# Engineering a nanobody against a bacterial nucleoside phosphorylase

The target is a bacterial pyrimidine/purine nucleoside phosphorylase, an enzyme that cleaves nucleosides using phosphate. The site is built mainly of β-strands and mixes aromatic side chains with polar and charged ones.

Target sequence: MIAVNEYFGGSVMSLGYTTAAGKSSVGVINEGEFEFGTSQHETMTLVEGQLEVLLPEAEAWQTYGPGEAFEVPAGASFQVKATAPVAYLCQYR

Starting nanobody: QVQLVESGGGLVQAGGSLRLSCAASGSIGPIRDDGWYRQAPGKERELVAAITPDGITNYADSVKGRFTISRDNAKNTVYLQMNSLKPEDTAVYYCNFKELWATRDEPIRKIYWGKGTPVTVSS

Here is the predicted structure of the unmutated complex.
Amino acid sequence: MIAVNEYFGGSVMSLGYTTAAGKSSVGVINEGEFEFGTSQHETMTLVEGQLEVLLPEAEAWQTYGPGEAFEVPAGASFQVKATAPVAYLCQYR
Amino acid sequence: QVQLVESGGGLVQAGGSLRLSCAASGSIGPIRDDGWYRQAPGKERELVAAITPDGITNYADSVKGRFTISRDNAKNTVYLQMNSLKPEDTAVYYCNFKELWATRDEPIRKIYWGKGTPVTVSS
């Protein structure tokens, strides 16, 4: 079943689904600054827009654009900044 | 659109006290992790004090026993009472609200920062 997730009045929205390889989501992060906790290892791939990301234990923010990806270990958190809407694919594997 | 506005900073003599306030303009949820950070010239921004949604407080070692964080949820306002001030407390102080949207598996926070209020402690 495809799950619809809405956060902060639509500031972040996603569609969650399951494949044979595991759970995934596609979503949009609107302009703002957010922190995401992780229960599973995640790979996040940018589809459209630019996202500044601060990974666990990183000392500096790094910018990711379309086609670029980053990984976050389970049981951690990461911060993001968006100055315009950003679309992404997130894989929980 | 939520904006955080700090007030109460300024110049104070060593050993003195200041009370900082941070008020949110606009609608923000009541479940938040709130805090005060500071940044002195040439240094990294550091956590000074934090308060959880349940009211549990945490302090940097350098300010324990001298500073007290508190929150008035009805006013969406967070305070920092700073006593026994030292010259090394001189910094720009920033308030931070982290509005929590919790699920069982994936907590998400929306993060808000104030513009900062300078505090100068003269010897």

Numbering is sequential along each chain rather than by an antibody scheme. All structures and binding effects here are computed, not measured.

The binder engages through its CDR3 loop. Its P107, R109 and I111 form backbone hydrogen bonds with target G37, E35 and E33, while its W101, I108 and K110 lie against the target's loop residue F8. Each variant is made from, and compared with, the best design so far, called the template.

## 1. W101Q+R104E

In this model, W101Q+R104E appears to improve binding, and it becomes the template. W101 rested on target Y7 and F8; glutamine keeps the F8 contact and hydrogen-bonds to that residue's backbone. Position 104 makes no lasting contact either way, and the binder loses contacts with target S39 and Y92. The new hydrogen bond may help, but neither change is tested alone.

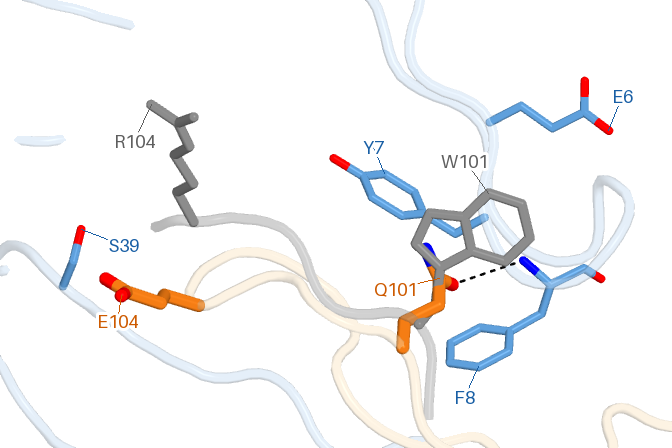
W101Q+R104E near target Y7 and F8, with old side chains gray, new ones orange and target residues blue. Here and below, any dashes link polar atoms that lie close in one sampled model; the description keeps to bonds found in a majority of the models.

## 2. D105L+I108T

Predicted binding with D105L+I108T worsens, so the template stays. D105 only grazed target S39, and leucine finds no partner. T108 makes a backbone hydrogen bond with target E35 but gives up isoleucine's contact with F36, suggesting that this aromatic surface prefers a nonpolar neighbor.

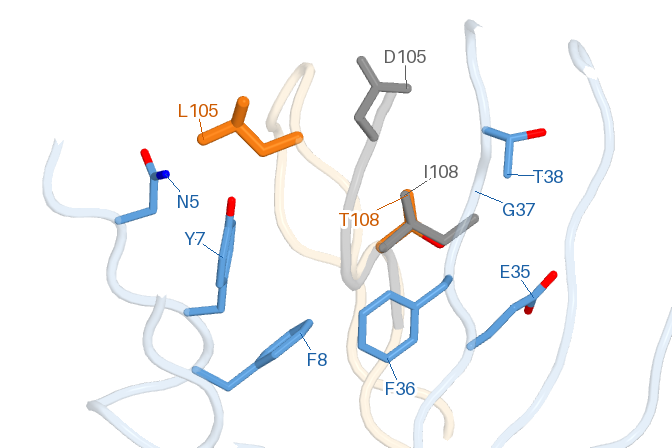
D105L+I108T near target Y7, E35 and F36.

## 3. I108G+I111M

Following I108G+I111M, the binder is expected to bind far more weakly. No reliable complex emerges, so explanations rest on the template. Glycine removes the side chain that met target F36, and methionine replaces a branched, strand-favoring residue beside target E33 and F34.

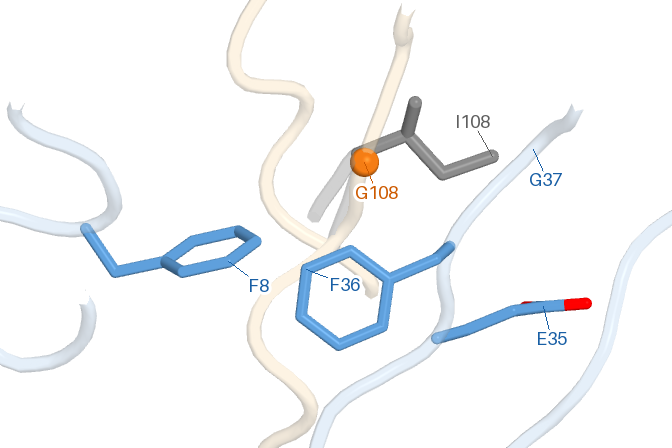
I108G near target F8 and F36.

## 4. I108E+I111A

I108E+I111A is classed as strongly affinity-reducing in the prediction, and its placement is uncertain. Glutamate would put a charge against target F36, while alanine would offer target E33 and F34 little surface.

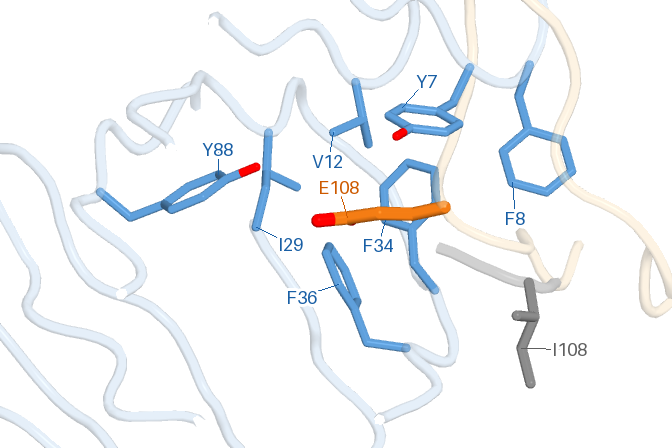
I108E, laid onto the template's pose, near target Y7, F8, F34 and F36.

## 5. E106S+I108D+K110I

The computed verdict on E106S+I108D+K110I is greatly reduced binding, without a dependable pose. E106 had only glancing contacts to lose. More plausibly, aspartate is ill-suited to target F36, and isoleucine cannot reproduce K110's hydrogen bond to target S11.

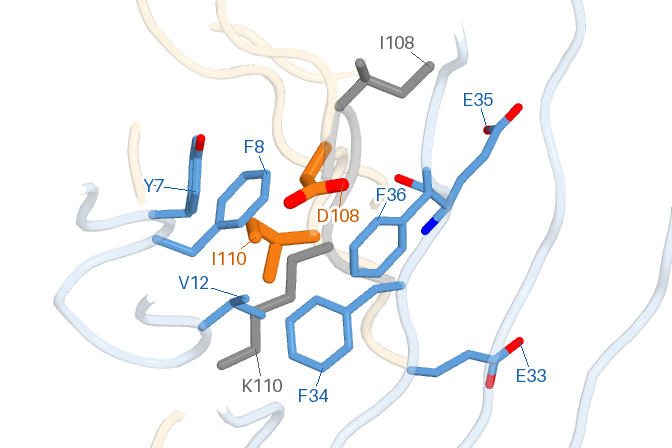
I108D+K110I, laid onto the template's pose, near target F8, F34 and F36.

## 6. R109L+K110R

Against the template, R109L+K110R loses heavily on predicted affinity and has no trustworthy pose. Leucine cannot form R109's salt bridge with target E35. Arginine keeps the charge at 110, but its broad tip may fit poorly where lysine lies along target F8 and F34 and reaches S11.

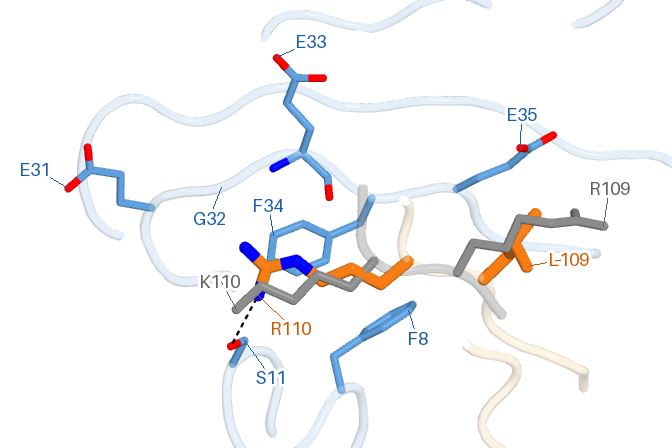
R109L+K110R near target F8, S11, F34 and E35.

## 7. I108N+K110H

In this model, I108N+K110H appears to leave the binder much worse at binding, with its position unresolved. Asparagine brings a polar amide to target F36, and histidine lacks the long, flexible chain that lysine lays across target F8 and F34.

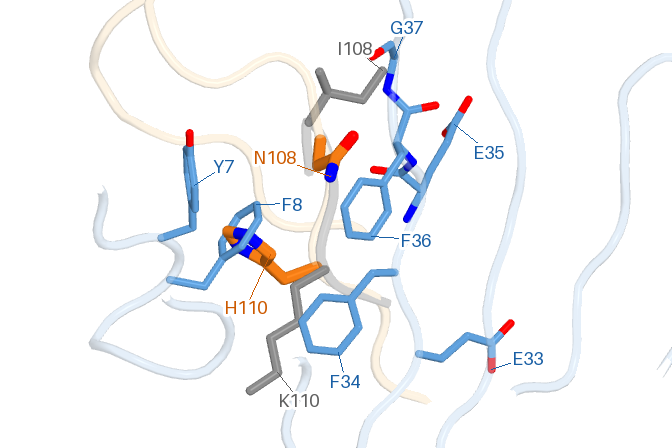
I108N+K110H, laid onto the template's pose, near target F8, F34 and F36.

## 8. R109L+I111P

Modelled binding with R109L+I111P worsens sharply, and no convincing complex forms. Leucine forfeits the salt bridge to target E35. Proline lacks an amide hydrogen and fits β-strands poorly, so it probably disrupts backbone pairing with target E33.

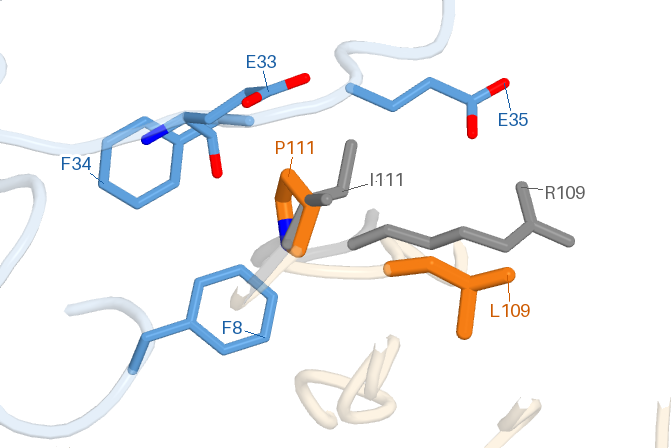
R109L+I111P, laid onto the template's pose, near target E33, F34 and E35.

## 9. A102E+E106R

Following A102E+E106R, the binder is predicted to bind more strongly, and this becomes the template. E106 scarcely engaged the target. Arginine forms a salt bridge with target E42, lies against F36 and hydrogen-bonds to Y92 and the G37 backbone, while its own backbone bonds to Y7. Binder E104 and D105 also gain contacts, with target K23, N5 and S14. Position 102 has no steady partner, so the charge reversal near E42 is the likelier cause, though it is not isolated.

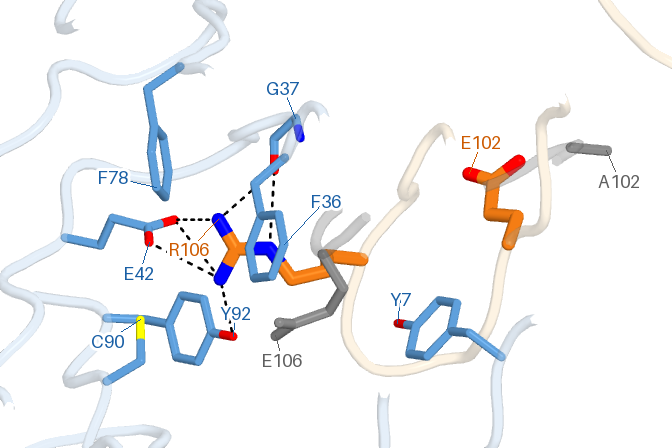
A102E+E106R near target F36, G37, E42 and Y92.

## 10. P30D+D105S+R109Y

P30D+D105S+R109Y is classed as roughly affinity-neutral in the model and is not carried forward. Binder position 30, in CDR1, stays off the interface. Serine loses D105's salt bridge to target K23 and its hydrogen bonds to S14, S25 and Y92. Y109 keeps the backbone pairing with target E35, while binder K98 takes over the salt bridge, perhaps compensating.

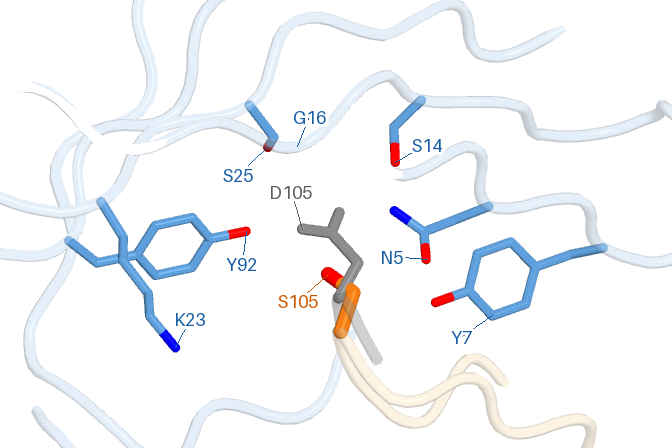
D105S near target S14, K23, S25 and Y92.

## 11. E104W+D105Y+R106L

The predicted verdict on E104W+D105Y+R106L is much weaker binding. W104 trades a backbone bond with target K23 for contact with A3, and Y105 rests on target G16 and Y92 without aspartate's polar bonds. L106 still meets target F36 but loses E42, G37 and Y92. Hydrophobic contact seems a poor substitute for this polar network.

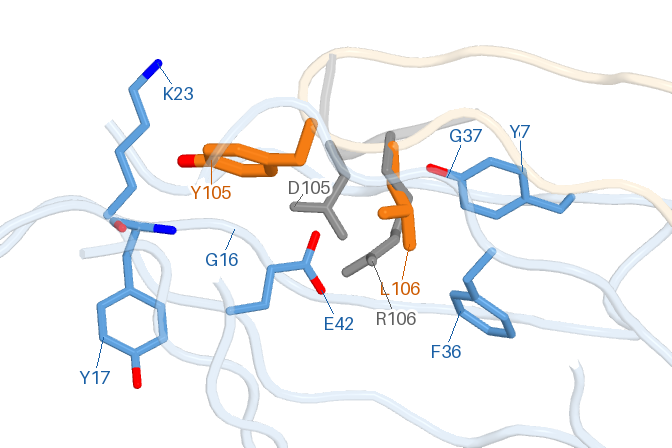
D105Y+R106L near target G16, K23, F36 and E42.

## 12. Q101W+D105E

Against the template, Q101W+D105E about ties on computed affinity and is set aside. Tryptophan regains target Y7 but loses the bond to the F8 backbone. E105 hydrogen-bonds to target N5, Y7 and S14 without bridging to K23, and binder T103 and E104 lose contacts. Both positions appear to allow alternatives, unless the effects cancel.

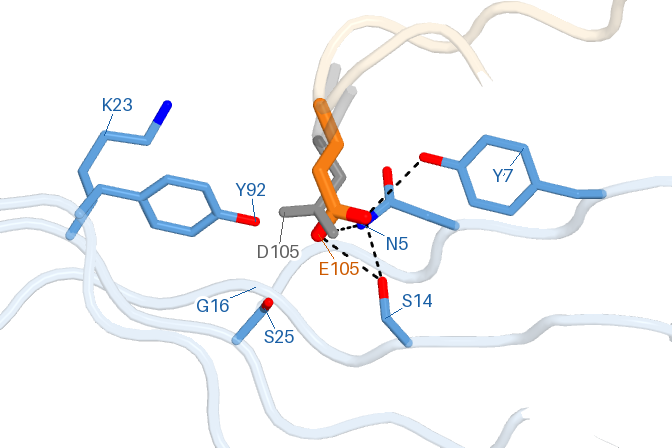
D105E near target N5, Y7, S14 and K23.

## 13. Q101E+D105L+R106D

In this model, Q101E+D105L+R106D appears to impair binding severely, leaving no reliable pose. Glutamate cannot donate glutamine's side-chain hydrogen bond to the target F8 backbone, leucine removes the polar bonds at 105, and D106 would face target E42 with like charge.

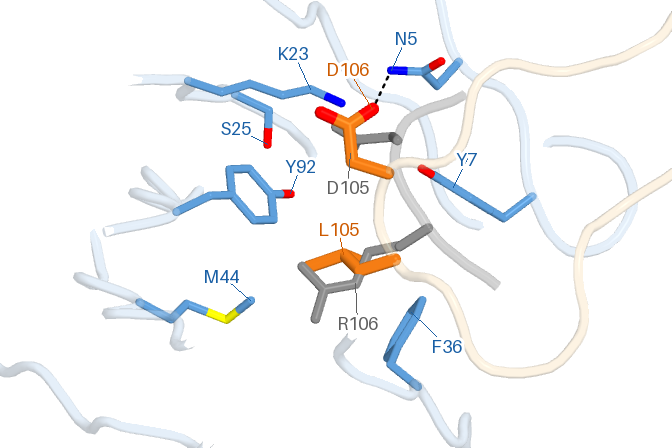
D105L+R106D near target K23, F36 and Y92.

## 14. Q101R+R106Y+P107A

Predicted binding with Q101R+R106Y+P107A falls steeply. R101 touches target F8 without bonding to its backbone, while A107 keeps the backbone bond to target G37. Y106 makes extensive contact, including hydrogen bonds to target E42 and Y92, but supplies no positive charge. That loss may matter, as may the contacts that binder T103 and D105 lose with target N5 and S14.

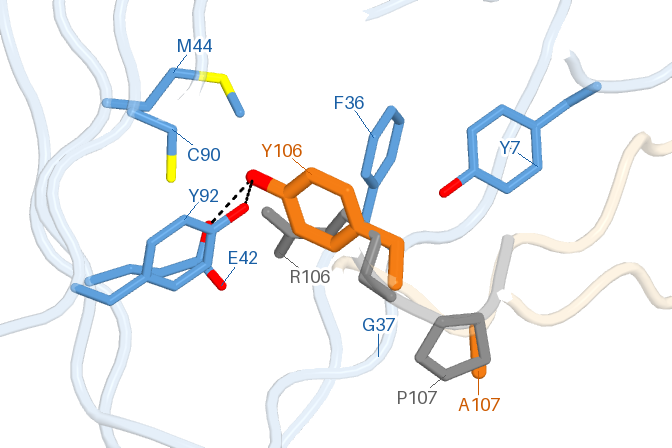
R106Y+P107A near target F36, G37, E42 and Y92.

## 15. E104Y+I108V

Following E104Y+I108V, the binder is expected to bind more weakly. Y104 loses the backbone bond to target K23, although binder D105 gains one. In this template I108 sits among target Y7, F8, V12, F34 and F36. Valine keeps the aromatic contacts but misses V12, so it may underfill the pocket.

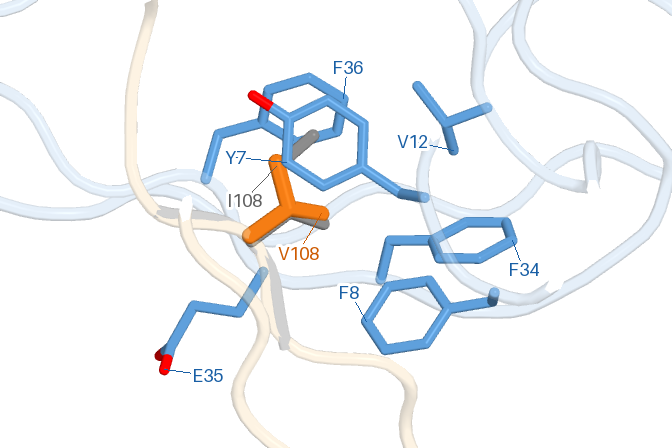
I108V near target Y7, F8, V12, F34 and F36.

## 16. P30S+P107A+I111Y

P30S+P107A+I111Y is classed as affinity-enhancing in the prediction and becomes the template. S30 has no steady target contact, and A107 preserves the backbone bond to target G37. Y111 retains pairing with target E33 and trades F34 for E35 and Q79, hydrogen-bonding to E35 as binder R109 loses its salt bridge there. Tyrosine's reach and hydroxyl plausibly explain the gain, but the changes are not separated.

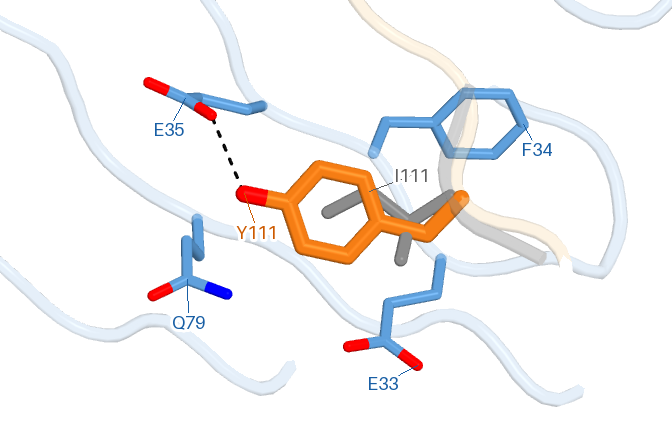
I111Y near target E33, F34, E35 and Q79.

## 17. D105T+R109E+K110T

The modelled verdict on D105T+R109E+K110T is greatly reduced binding. T105 bonds to target N5 but loses S14, K23 and Y92. E109 places a negative charge beside target E35, and T110 bonds to the target E33 backbone instead of S11. Binder Y111 loses its bonds to E33 and E35, suggesting that the strand pairing frays.

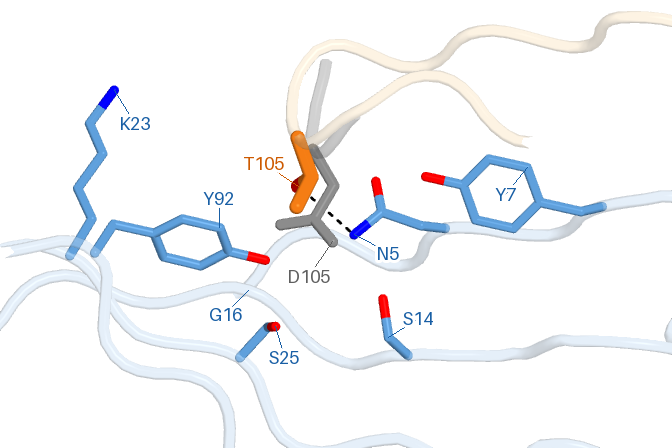
D105T near target N5, S14, K23 and Y92.

## 18. E102M+I108W

Against the template, E102M+I108W loses on predicted affinity. Position 102 gives up only a marginal contact with target Y7. W108 bonds to the target G37 backbone but leaves V12 and F34, and binder T103 and D105 lose contact with target N5. Although R109 regains its salt bridge, the indole seems too bulky to sit as isoleucine does.

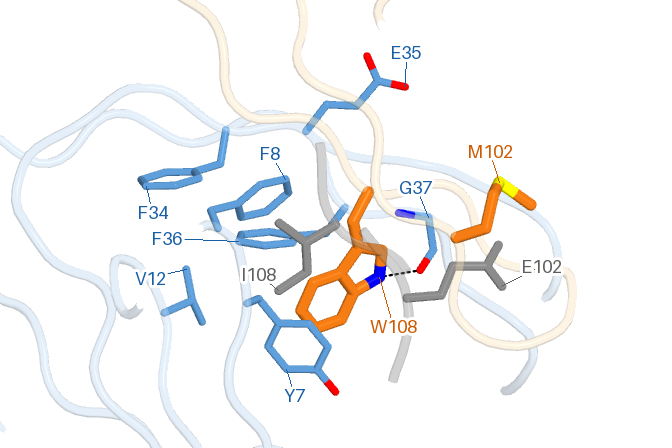
E102M+I108W near target V12, F34, F36 and G37.

## 19. R106E+R109H+K110F

In this model, R106E+R109H+K110F appears to leave the binder far worse at binding. E106 abandons target E42 and F36 for hydrogen bonds with N5, Y7, S14 and S25, and the contacts of binder T103 and D105 shift. H109 still bonds to target E35, while F110 covers target F8 and F34 but cannot hydrogen-bond to S11. Repulsion from E42 probably contributes.

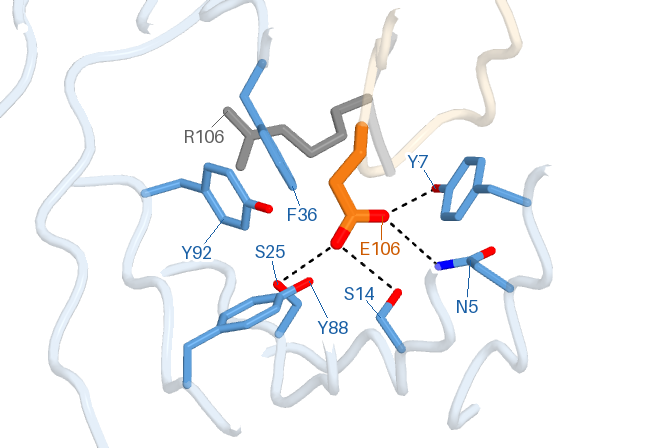
R106E near target N5, Y7, S14 and S25.

## The final design

The best design is variant 16, which carries P30S+W101Q+A102E+R104E+E106R+P107A+I111Y. Its interface is confidently modelled, and it is predicted to bind far better than the starting nanobody.

Final sequence: QVQLVESGGGLVQAGGSLRLSCAASGSIGSIRDDGWYRQAPGKERELVAAITPDGITNYADSVKGRFTISRDNAKNTVYLQMNSLKPEDTAVYYCNFKELQETEDRAIRKYYWGKGTPVTVSS

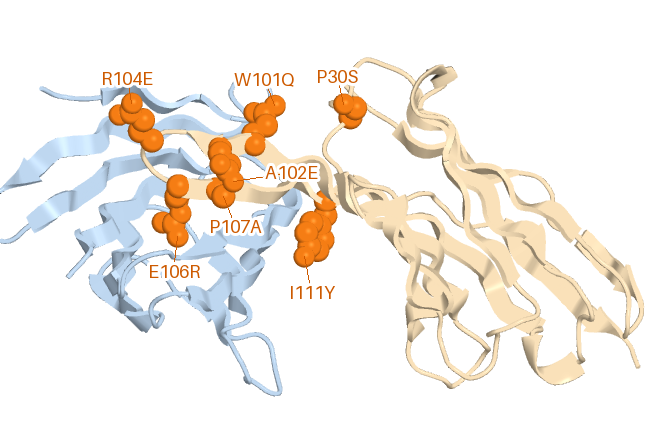
The final complex, with the target pale blue, the binder pale orange and side chains that differ from the start as orange spheres.

## What this target wants

The predictions favor a CDR3 whose positions 107, 109 and 111 pair through their backbones with target G37, E35 and E33. Along this strand, they favor isoleucine at 108 for the hydrophobic pocket, lysine at 110 to cross target F8 and F34 and reach S11, and tyrosine at 111 to meet E35 and Q79. Just before it, they favor arginine at 106, whose charge complements target E42.

Binder positions 101, 105 and 109 appear more flexible. Glutamine or tryptophan serves at 101, aspartate, glutamate or serine at 105, and arginine or tyrosine at 109.

The predictions disfavor smaller, bulkier or polar residues at 108, loss of the positive charge at 106, replacement of K110, hydrophobic residues at 105, glutamate at 109 and proline at 111. Because every variant combines changes, these preferences are inferences from recurring patterns and modelled contacts.